Mutating a nanobody against a bacterial carbonic anhydrase

The target, a bacterial carbonic anhydrase: MSHICDAIVVCCIDFRFQKFIRDWTDKNLAGKTFDLVGYAGSTKDLDTILKQIDISVRLHRITRVVLIHHEECGAYGSESTPDRHRNDLFKAKSSILSLNPHLTVDLYYLTLSGEFISVSNP

The starting nanobody, numbered sequentially rather than by an antibody scheme: QVQLVESGGGVVQPGRSLRLSCAASGFSIDFGTMGWYRQAPGKQRELVASIKAFGRSINYADSVKGRFTISRDNSKNTMYLQMNSLKPEDTAVYYCAKKTNRGGSPEIIYWGQGTQVTVSS

Predicted structure:
Amino acid sequence: MSHICDAIVVCCIDFRFQKFIRDWTDKNLAGKTFDLVGYAGSTKDLDTILKQIDISVRLHRITRVVLIHHEECGAYGSESTPDRHRNDLFKAKSSILSLNPHLTVDLYYLTLSGEFISVSNP
Amino acid sequence: QVQLVESGGGVVQPGRSLRLSCAASGFSIDFGTMGWYRQAPGKQRELVASIKAFGRSINYADSVKGRFTISRDNSKNTMYLQMNSLKPEDTAVYYCAKKTNRGGSPEIIYWGQGTQVTVSS
């Protein structure tokens, strides 16, 4: 059957955030299909994440990438600051668009209280 | 728990200046989508100025452009509204607001209690 889906969602493995992310996808991707990548630190290991996104682009013809980082990420340790997450998300977006300029790339910082903060570049 | 406390309102003559403050707690103001709203008697509450999370996207109502400046001080977790060249039509209760998106629920707006600004000749 069809191997086409709408989006890929990339997030951390952290158990505290999975319900928040599921609630987000239920609302914001309602009626759509998506690939899901849970990886410690999310885009912190950018090379690994880019490989996963490439698979979804080539095999599933996705048009949208959703990247989620979260507050107090264990993979970042003491470097888990809002600014570090913002910078890593922007670096990931730039790399994705350089390889696939037609994709929509959405960036979020997810707080411990479940707030999705849209990350925008100045 | 999100809390917003406005201060700095008062009675001033036309042409004068005021600086409003919004002290925030329960979140980092640098990463909040924040705004100033005002409500004059008998009118609907209207946006005056806003600043988006993470970015420098700042918007002003046409009626205040060039006269009002929104800013924030992350070290004090406080947002400001510098109001210059005040006019009688700026008379209103001014509210600090924070927009919050939890993903699975409608967007929630948290409001402060408001601070009165009266510009009278």

All structures and binding changes here are computed predictions, not laboratory measurements.

Are I29V and R102Y tolerated without loss of affinity? Yes, and predicted affinity even improves greatly. In CDR3, Arg102 hydrogen-bonds to the backbone of target Ser113, whereas Tyr102 lies against target Gly114 and Glu115, a surface that may suit a flat ring. Position 29 in CDR1 has no lasting contact either way, so tyrosine is the likelier cause, though it is not tested alone. This mutant becomes the baseline.

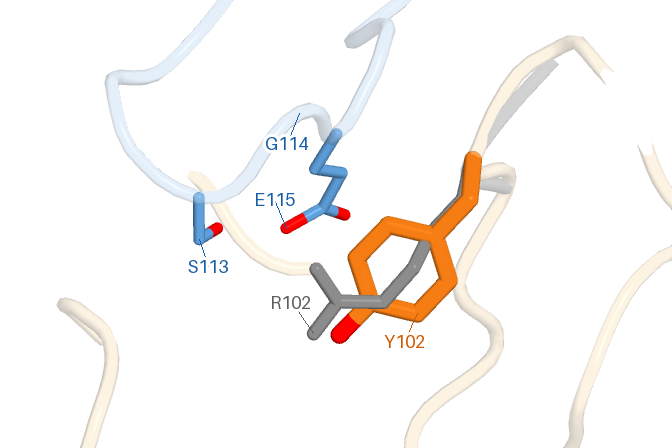
R102Y, with the old side chain gray, the new one orange, and target Ser113, Gly114 and Glu115 blue. Dashes in these pictures mark polar contacts in a single prediction; a bond that most other predictions lack is treated as absent in the text.

Is binding better after G55R and G103Y, or not? It is predicted to be far worse, and the baseline stands. Gly55 in CDR2 grazes target Ser120 and Pro122, and the backbone of Gly103 in CDR3 hydrogen-bonds to target Asn28. The mutant cannot be placed reliably, perhaps because one or both sites lack room for a large side chain.

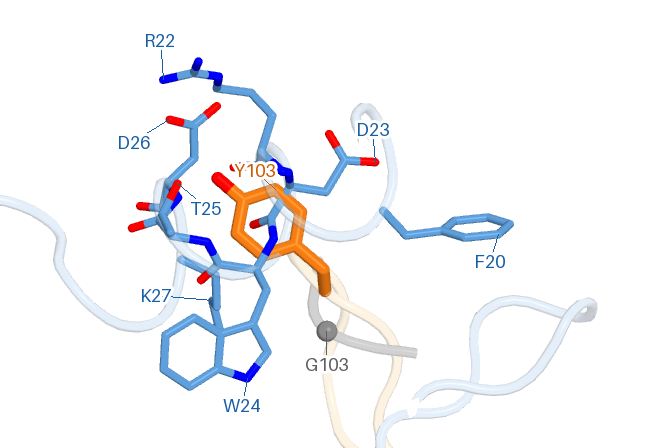
G103Y, laid onto the baseline's pose, near target Phe20, Asp23, Trp24 and Lys27.

If F31Q and T100V were adopted, would they be worth keeping? Not especially; predicted binding barely changes, so neither is kept. In CDR1, Phe31 rests on target Pro82, while Gln31 instead hydrogen-bonds to target Glu71 and touches Ile117. In CDR3, Val100 meets target Glu115 as threonine does. Offsetting costs may lie in CDR2, where Phe54 loses target Ile117 and Arg56 nears the like-charged target Arg86.

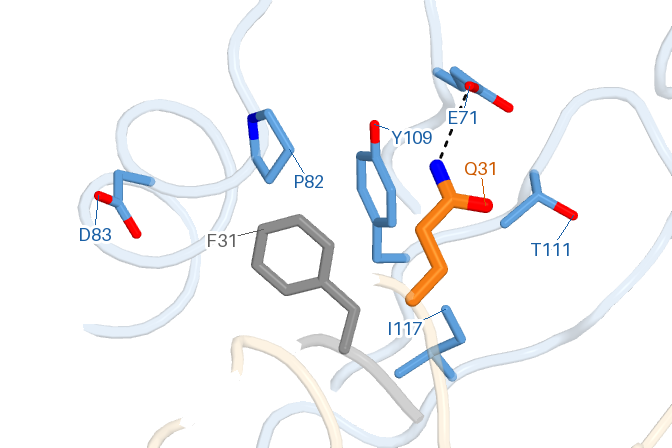
F31Q among target Glu71, Pro82 and Ile117.

Tighter or looser binding after N101E and G103F? Much looser, the prediction says, and both are dropped. Asn101 in CDR3 shares a backbone hydrogen bond with target Phe116, and binder Gly103 bonds to target Asn28. No dependable arrangement emerges for the mutant; added negative charge near target Glu115 or crowding at 103 could be responsible.

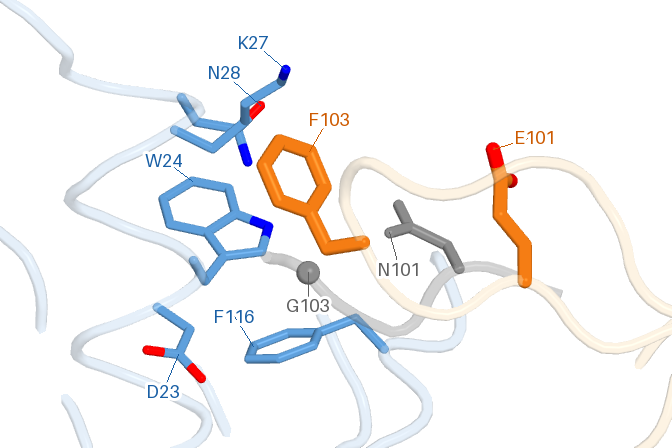
N101E and G103F beside target Trp24, Asn28 and Phe116.

True or false: F54L and Y102R would cost the nanobody some binding. True, the predicted loss is large, and the baseline stays. Binder Phe54 nestles among target Arg86, Tyr109, Ile117 and Val119, while Tyr102 covers target Gly114 and Glu115. Without these rings, the binder's position is uncertain. Since the starting design docks with Arg102, leucine probably adds to the damage by filling its site less well.

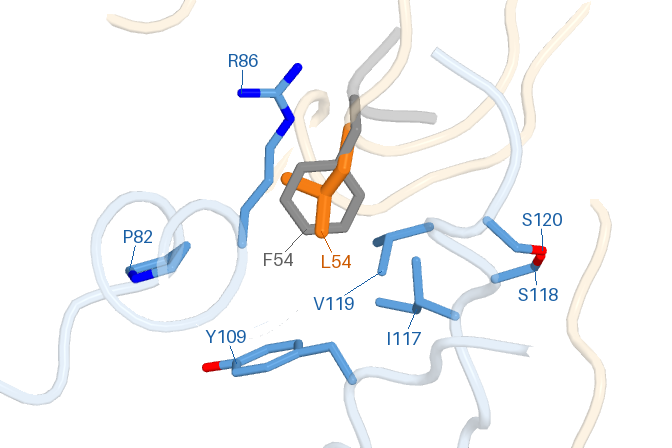
F54L among target Arg86, Tyr109, Ile117 and Val119.

Do F31L and T100A weaken or strengthen binding? They strengthen it in the prediction, and both join the baseline. Binder Leu31 still sits on target Pro82 and Ala100 on target Glu115, while binder Arg56 moves near the like-charged target Arg86. Smaller side chains may fit more easily, but the contacts do not explain the gain.

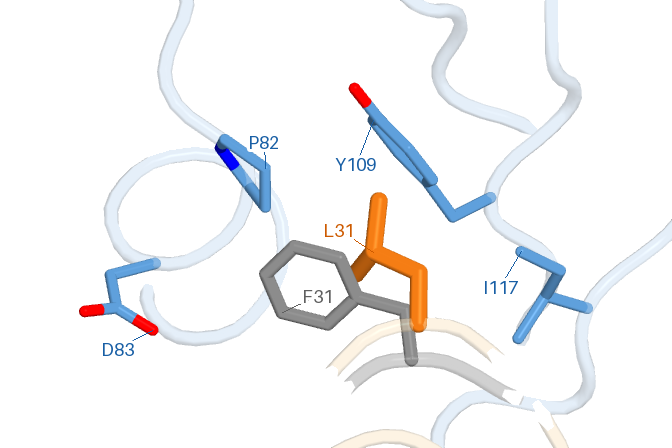
F31L near target Pro82, Asp83, Tyr109 and Ile117.

Are G104L and S105D tolerated without loss of affinity? No, predicted affinity falls sharply, so neither is kept. In CDR3, Gly104 skims target Asp23, Trp24 and Lys27, and the Ser105 backbone hydrogen-bonds to that lysine. The mutant has no trustworthy placement. Leucine may crowd this target helix, or aspartate may be repelled by Asp23.

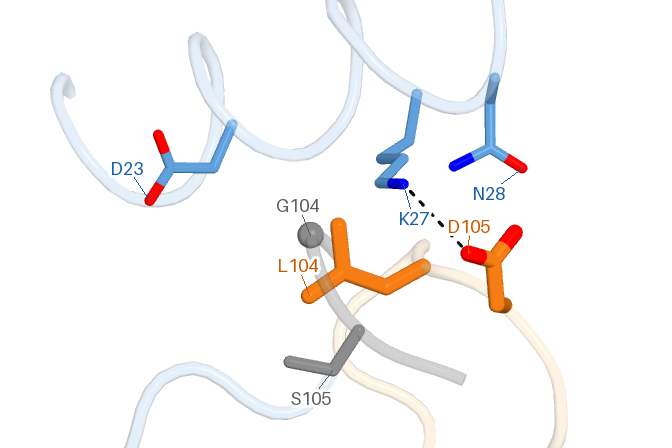
G104L and S105D beside target Asp23, Lys27 and Asn28.

Is binding better after G103A and S105G, or not? Not better; it is predicted to be about the same, and the baseline holds. Binder Gly103 only brushes the target, whereas Ala103 presses on target Phe20, Asp23, Trp24 and Phe116 and forms a backbone hydrogen bond with Gly114. Binder Gly105 keeps the bond to target Lys27. A methyl group seems to fit at 103, though this pair brings no net benefit.

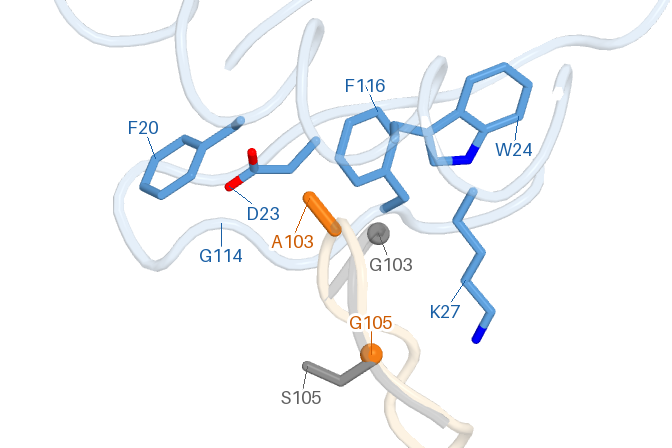
G103A and S105G with target Phe20, Trp24, Lys27, Gly114 and Phe116.

Would G103L and G104Y be worth keeping for binding purposes? No, computed binding declines steeply. The two binder glycines lie lightly along the target helix at Asp23, Trp24 and Lys27, and replacing them leaves no convincing complex. This stretch of CDR3 probably needs to be small or flexible.

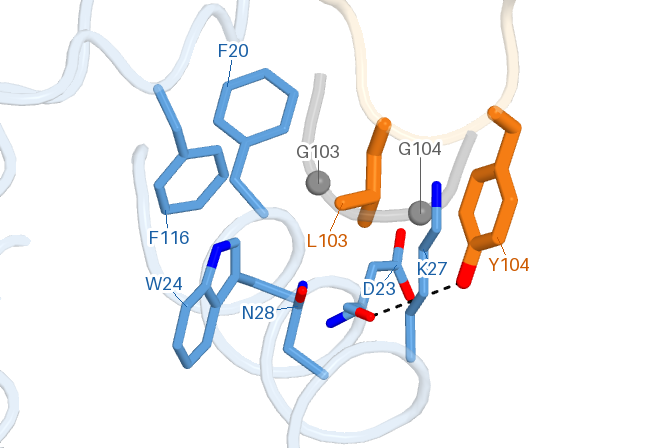
G103L and G104Y near target Asp23, Trp24 and Lys27.

Tighter or looser binding after Y102T and S105Q? Far looser, as modelled, so both are discarded. Binder Thr102 only grazes target Gly114 and Phe116, losing the ring's packing on Gly114 and Glu115. Binder Gln105 loses serine's backbone bond to target Lys27. Either loss could matter.

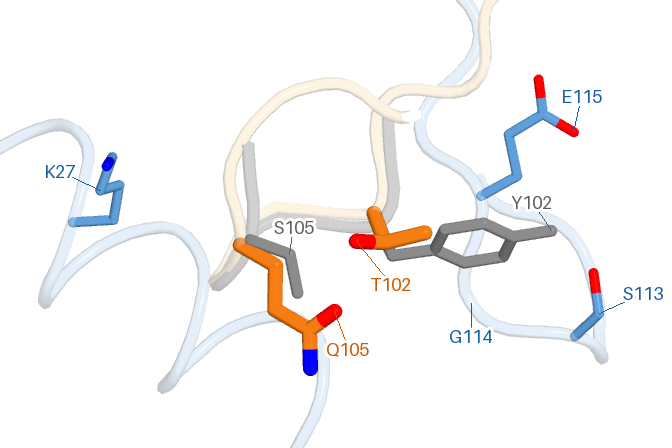
Y102T and S105Q with target Lys27, Gly114 and Glu115.

True or false: N101K and G103A would cost the nanobody some binding. True, predicted binding drops, and the baseline remains. Binder Lys101 keeps the backbone bond with target Phe116, and Ala103 again adds packing on target Phe20, Asp23, Trp24 and Phe116. Because alanine is tolerated alongside S105G, suspicion falls on lysine, although no lost contact accounts for it.

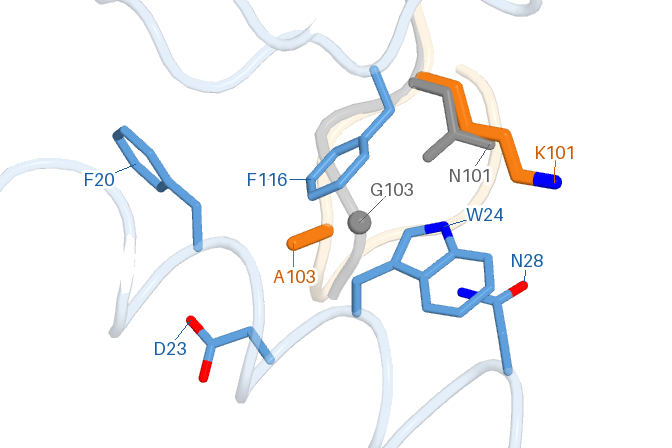
N101K and G103A beside target Phe20, Trp24 and Phe116.

Do R56Y and Y102S weaken or strengthen binding? They weaken predicted binding greatly and are not carried forward. Replacing binder Arg56 removes a positive charge near target Arg86, which might seem helpful, but Ser102 is too small to cover target Gly114 and Glu115 as tyrosine does. With both changed and the docking unresolved, their effects cannot be separated.

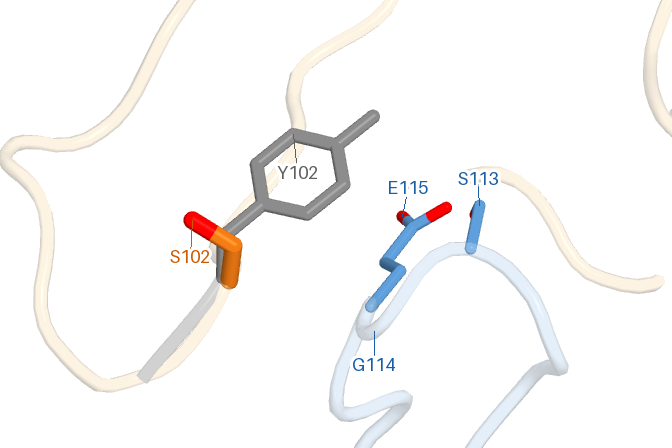
Y102S beside target Ser113, Gly114 and Glu115.

Are N101K and S105G tolerated without loss of affinity? No, computed affinity falls, and both are set aside. Binder Lys101 retains the backbone bond with target Phe116, but this time Gly105 lets go of target Lys27. That may contribute, though two weaker mutants now share N101K.

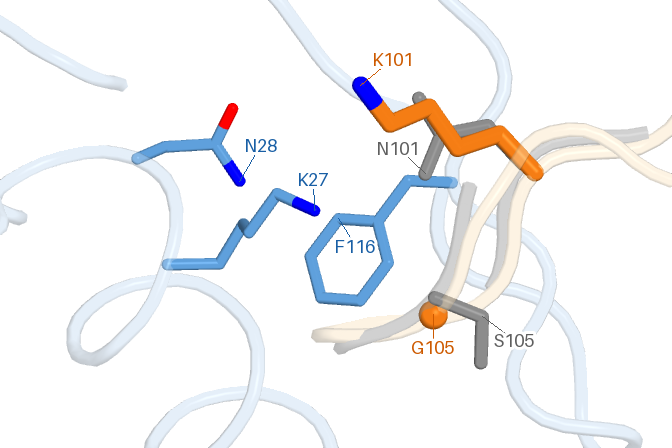
N101K and S105G with target Lys27, Asn28 and Phe116.

Is binding better after N101S and G103A, or not? It is expected to be worse, leaving the baseline in place. Binder Ser101 preserves the backbone bond with target Phe116, while Ala103 trades glycine's light touches for packing on target Asp23 alone. Asparagine apparently offers something at 101 that these contacts do not reveal.

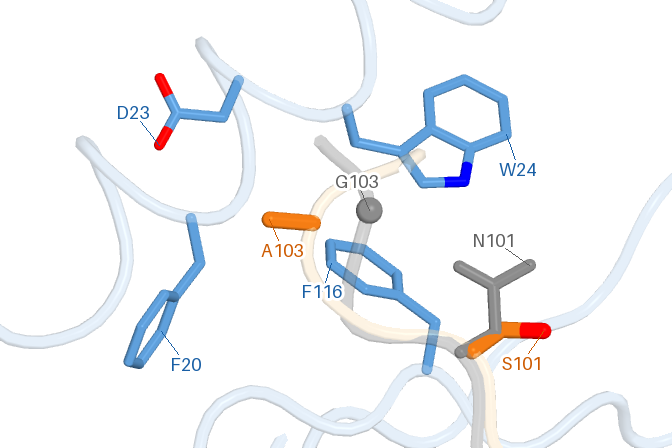
N101S and G103A near target Asp23, Trp24 and Phe116.

If F54D and G103W were adopted, would they be worth keeping? No, predicted binding declines severely, with no reliable complex to inspect. Binder Phe54 contacts target Pro82, Arg86, Tyr109, Ile117 and Val119, a largely nonpolar patch that should suit aspartate poorly despite the arginine. Tryptophan may also be too big where binder Gly103 skirts the target helix.

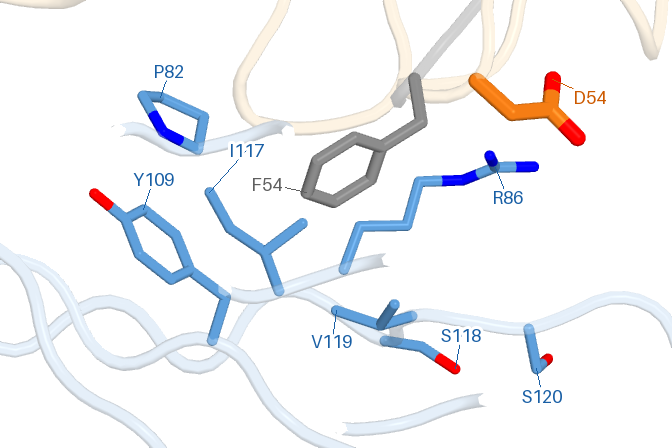
F54D, laid onto the baseline's pose, among target Pro82, Arg86, Tyr109, Ile117 and Val119.

Tighter or looser binding after A100S and Y102L? Looser, by prediction, so neither stays. Binder Ser100 has only a faint touch on target Glu115, where alanine packs, and Leu102 keeps Glu115 but loses target Gly114. The reduced packing seems to outweigh a regained backbone bond from binder Gly103 to target Asn28.

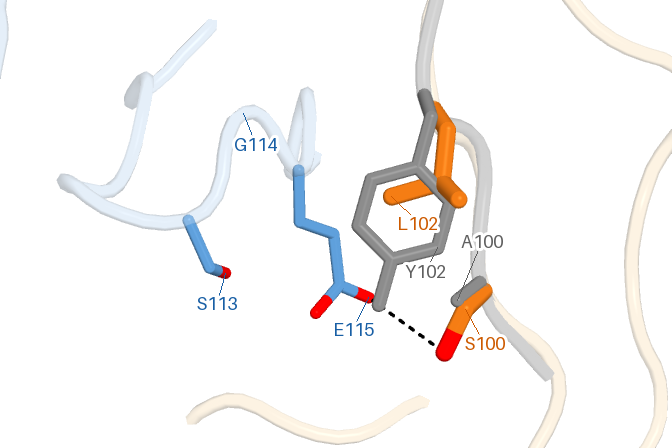
A100S and Y102L beside target Ser113, Gly114 and Glu115.

True or false: Y102N and G104Y would cost the nanobody some binding. True, much of the modelled binding is lost, and the baseline is unchanged. The mutations take a ring away from target Gly114 and Glu115 and add one where glycine skims target Asp23, Trp24 and Lys27. Either could explain why the mutant finds no clear position.

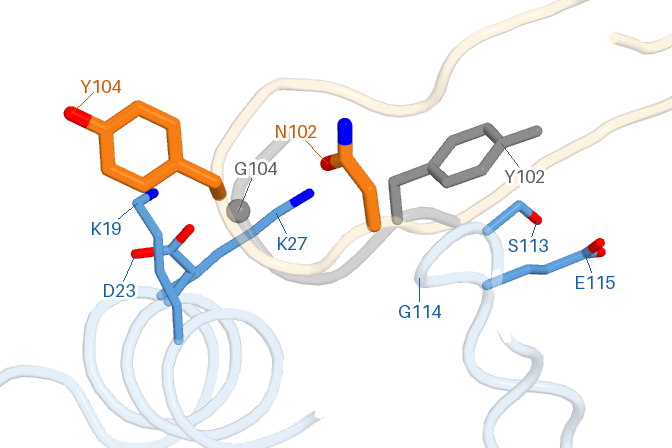
Y102N and G104Y with target Asp23, Lys27, Gly114 and Glu115.

Do Y102Q and S105W weaken or strengthen binding? They are predicted to weaken it greatly, and both are dropped. Binder Gln102 holds target Glu115 but not Gly114, and Trp105 leans on target Lys27 in place of serine's backbone bond. Binder Phe54 also loses target Ile117, suggesting that the disturbance spreads beyond CDR3.

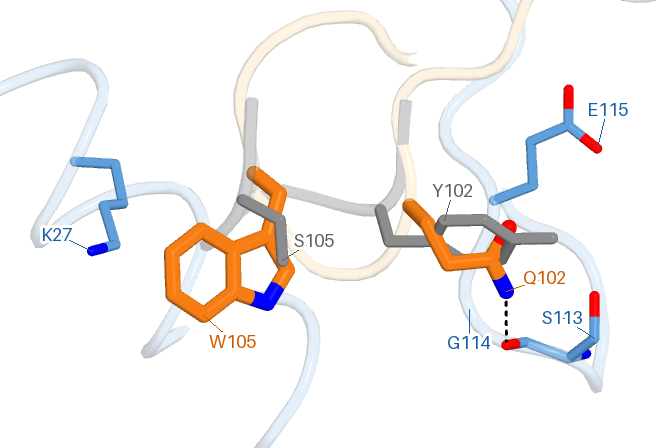
Y102Q and S105W near target Lys27, Gly114 and Glu115.

The best design overall carries I29V, F31L, T100A and R102Y: QVQLVESGGGVVQPGRSLRLSCAASGFSVDLGTMGWYRQAPGKQRELVASIKAFGRSINYADSVKGRFTISRDNSKNTMYLQMNSLKPEDTAVYYCAKKANYGGSPEIIYWGQGTQVTVSS

It is predicted to bind far better than the starting nanobody, with moderate confidence in the modelled interface.

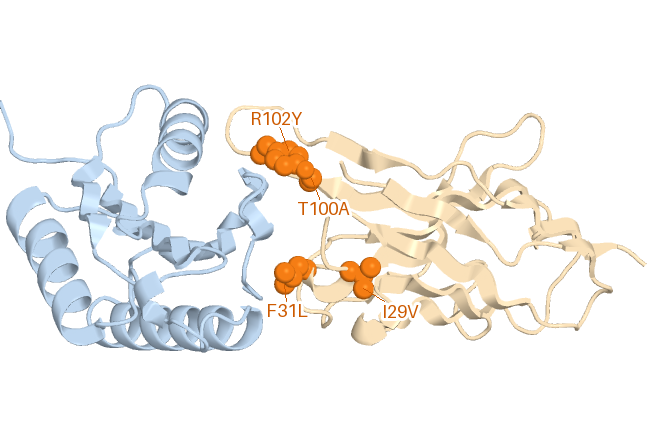
The whole final complex, with the target pale blue, the binder pale orange and the side chains that differ from the start as orange spheres.

Against this target, the predictions favor two aromatic anchors on the binder: Phe54 in the patch around target Tyr109, Ile117 and Val119, and Tyr102 across target Gly114 and Glu115. Binder Lys98 forms a salt bridge with that glutamate, and the backbones of Asn101 and Ser105 hydrogen-bond to target Phe116 and Lys27, respectively. Nonpolar Leu31 and small Ala100 are favored as a pair, resting on target Pro82 and Glu115.

Because the mutations all come in pairs, preferences at single positions remain inferences. The predictions favor keeping the binder slim beside the target helix, with glycine or perhaps alanine at 103, glycine at 104 and serine at 105. They argue against adding bulk along that stretch, replacing Asn101 even when its backbone bond survives, or giving up either aromatic anchor.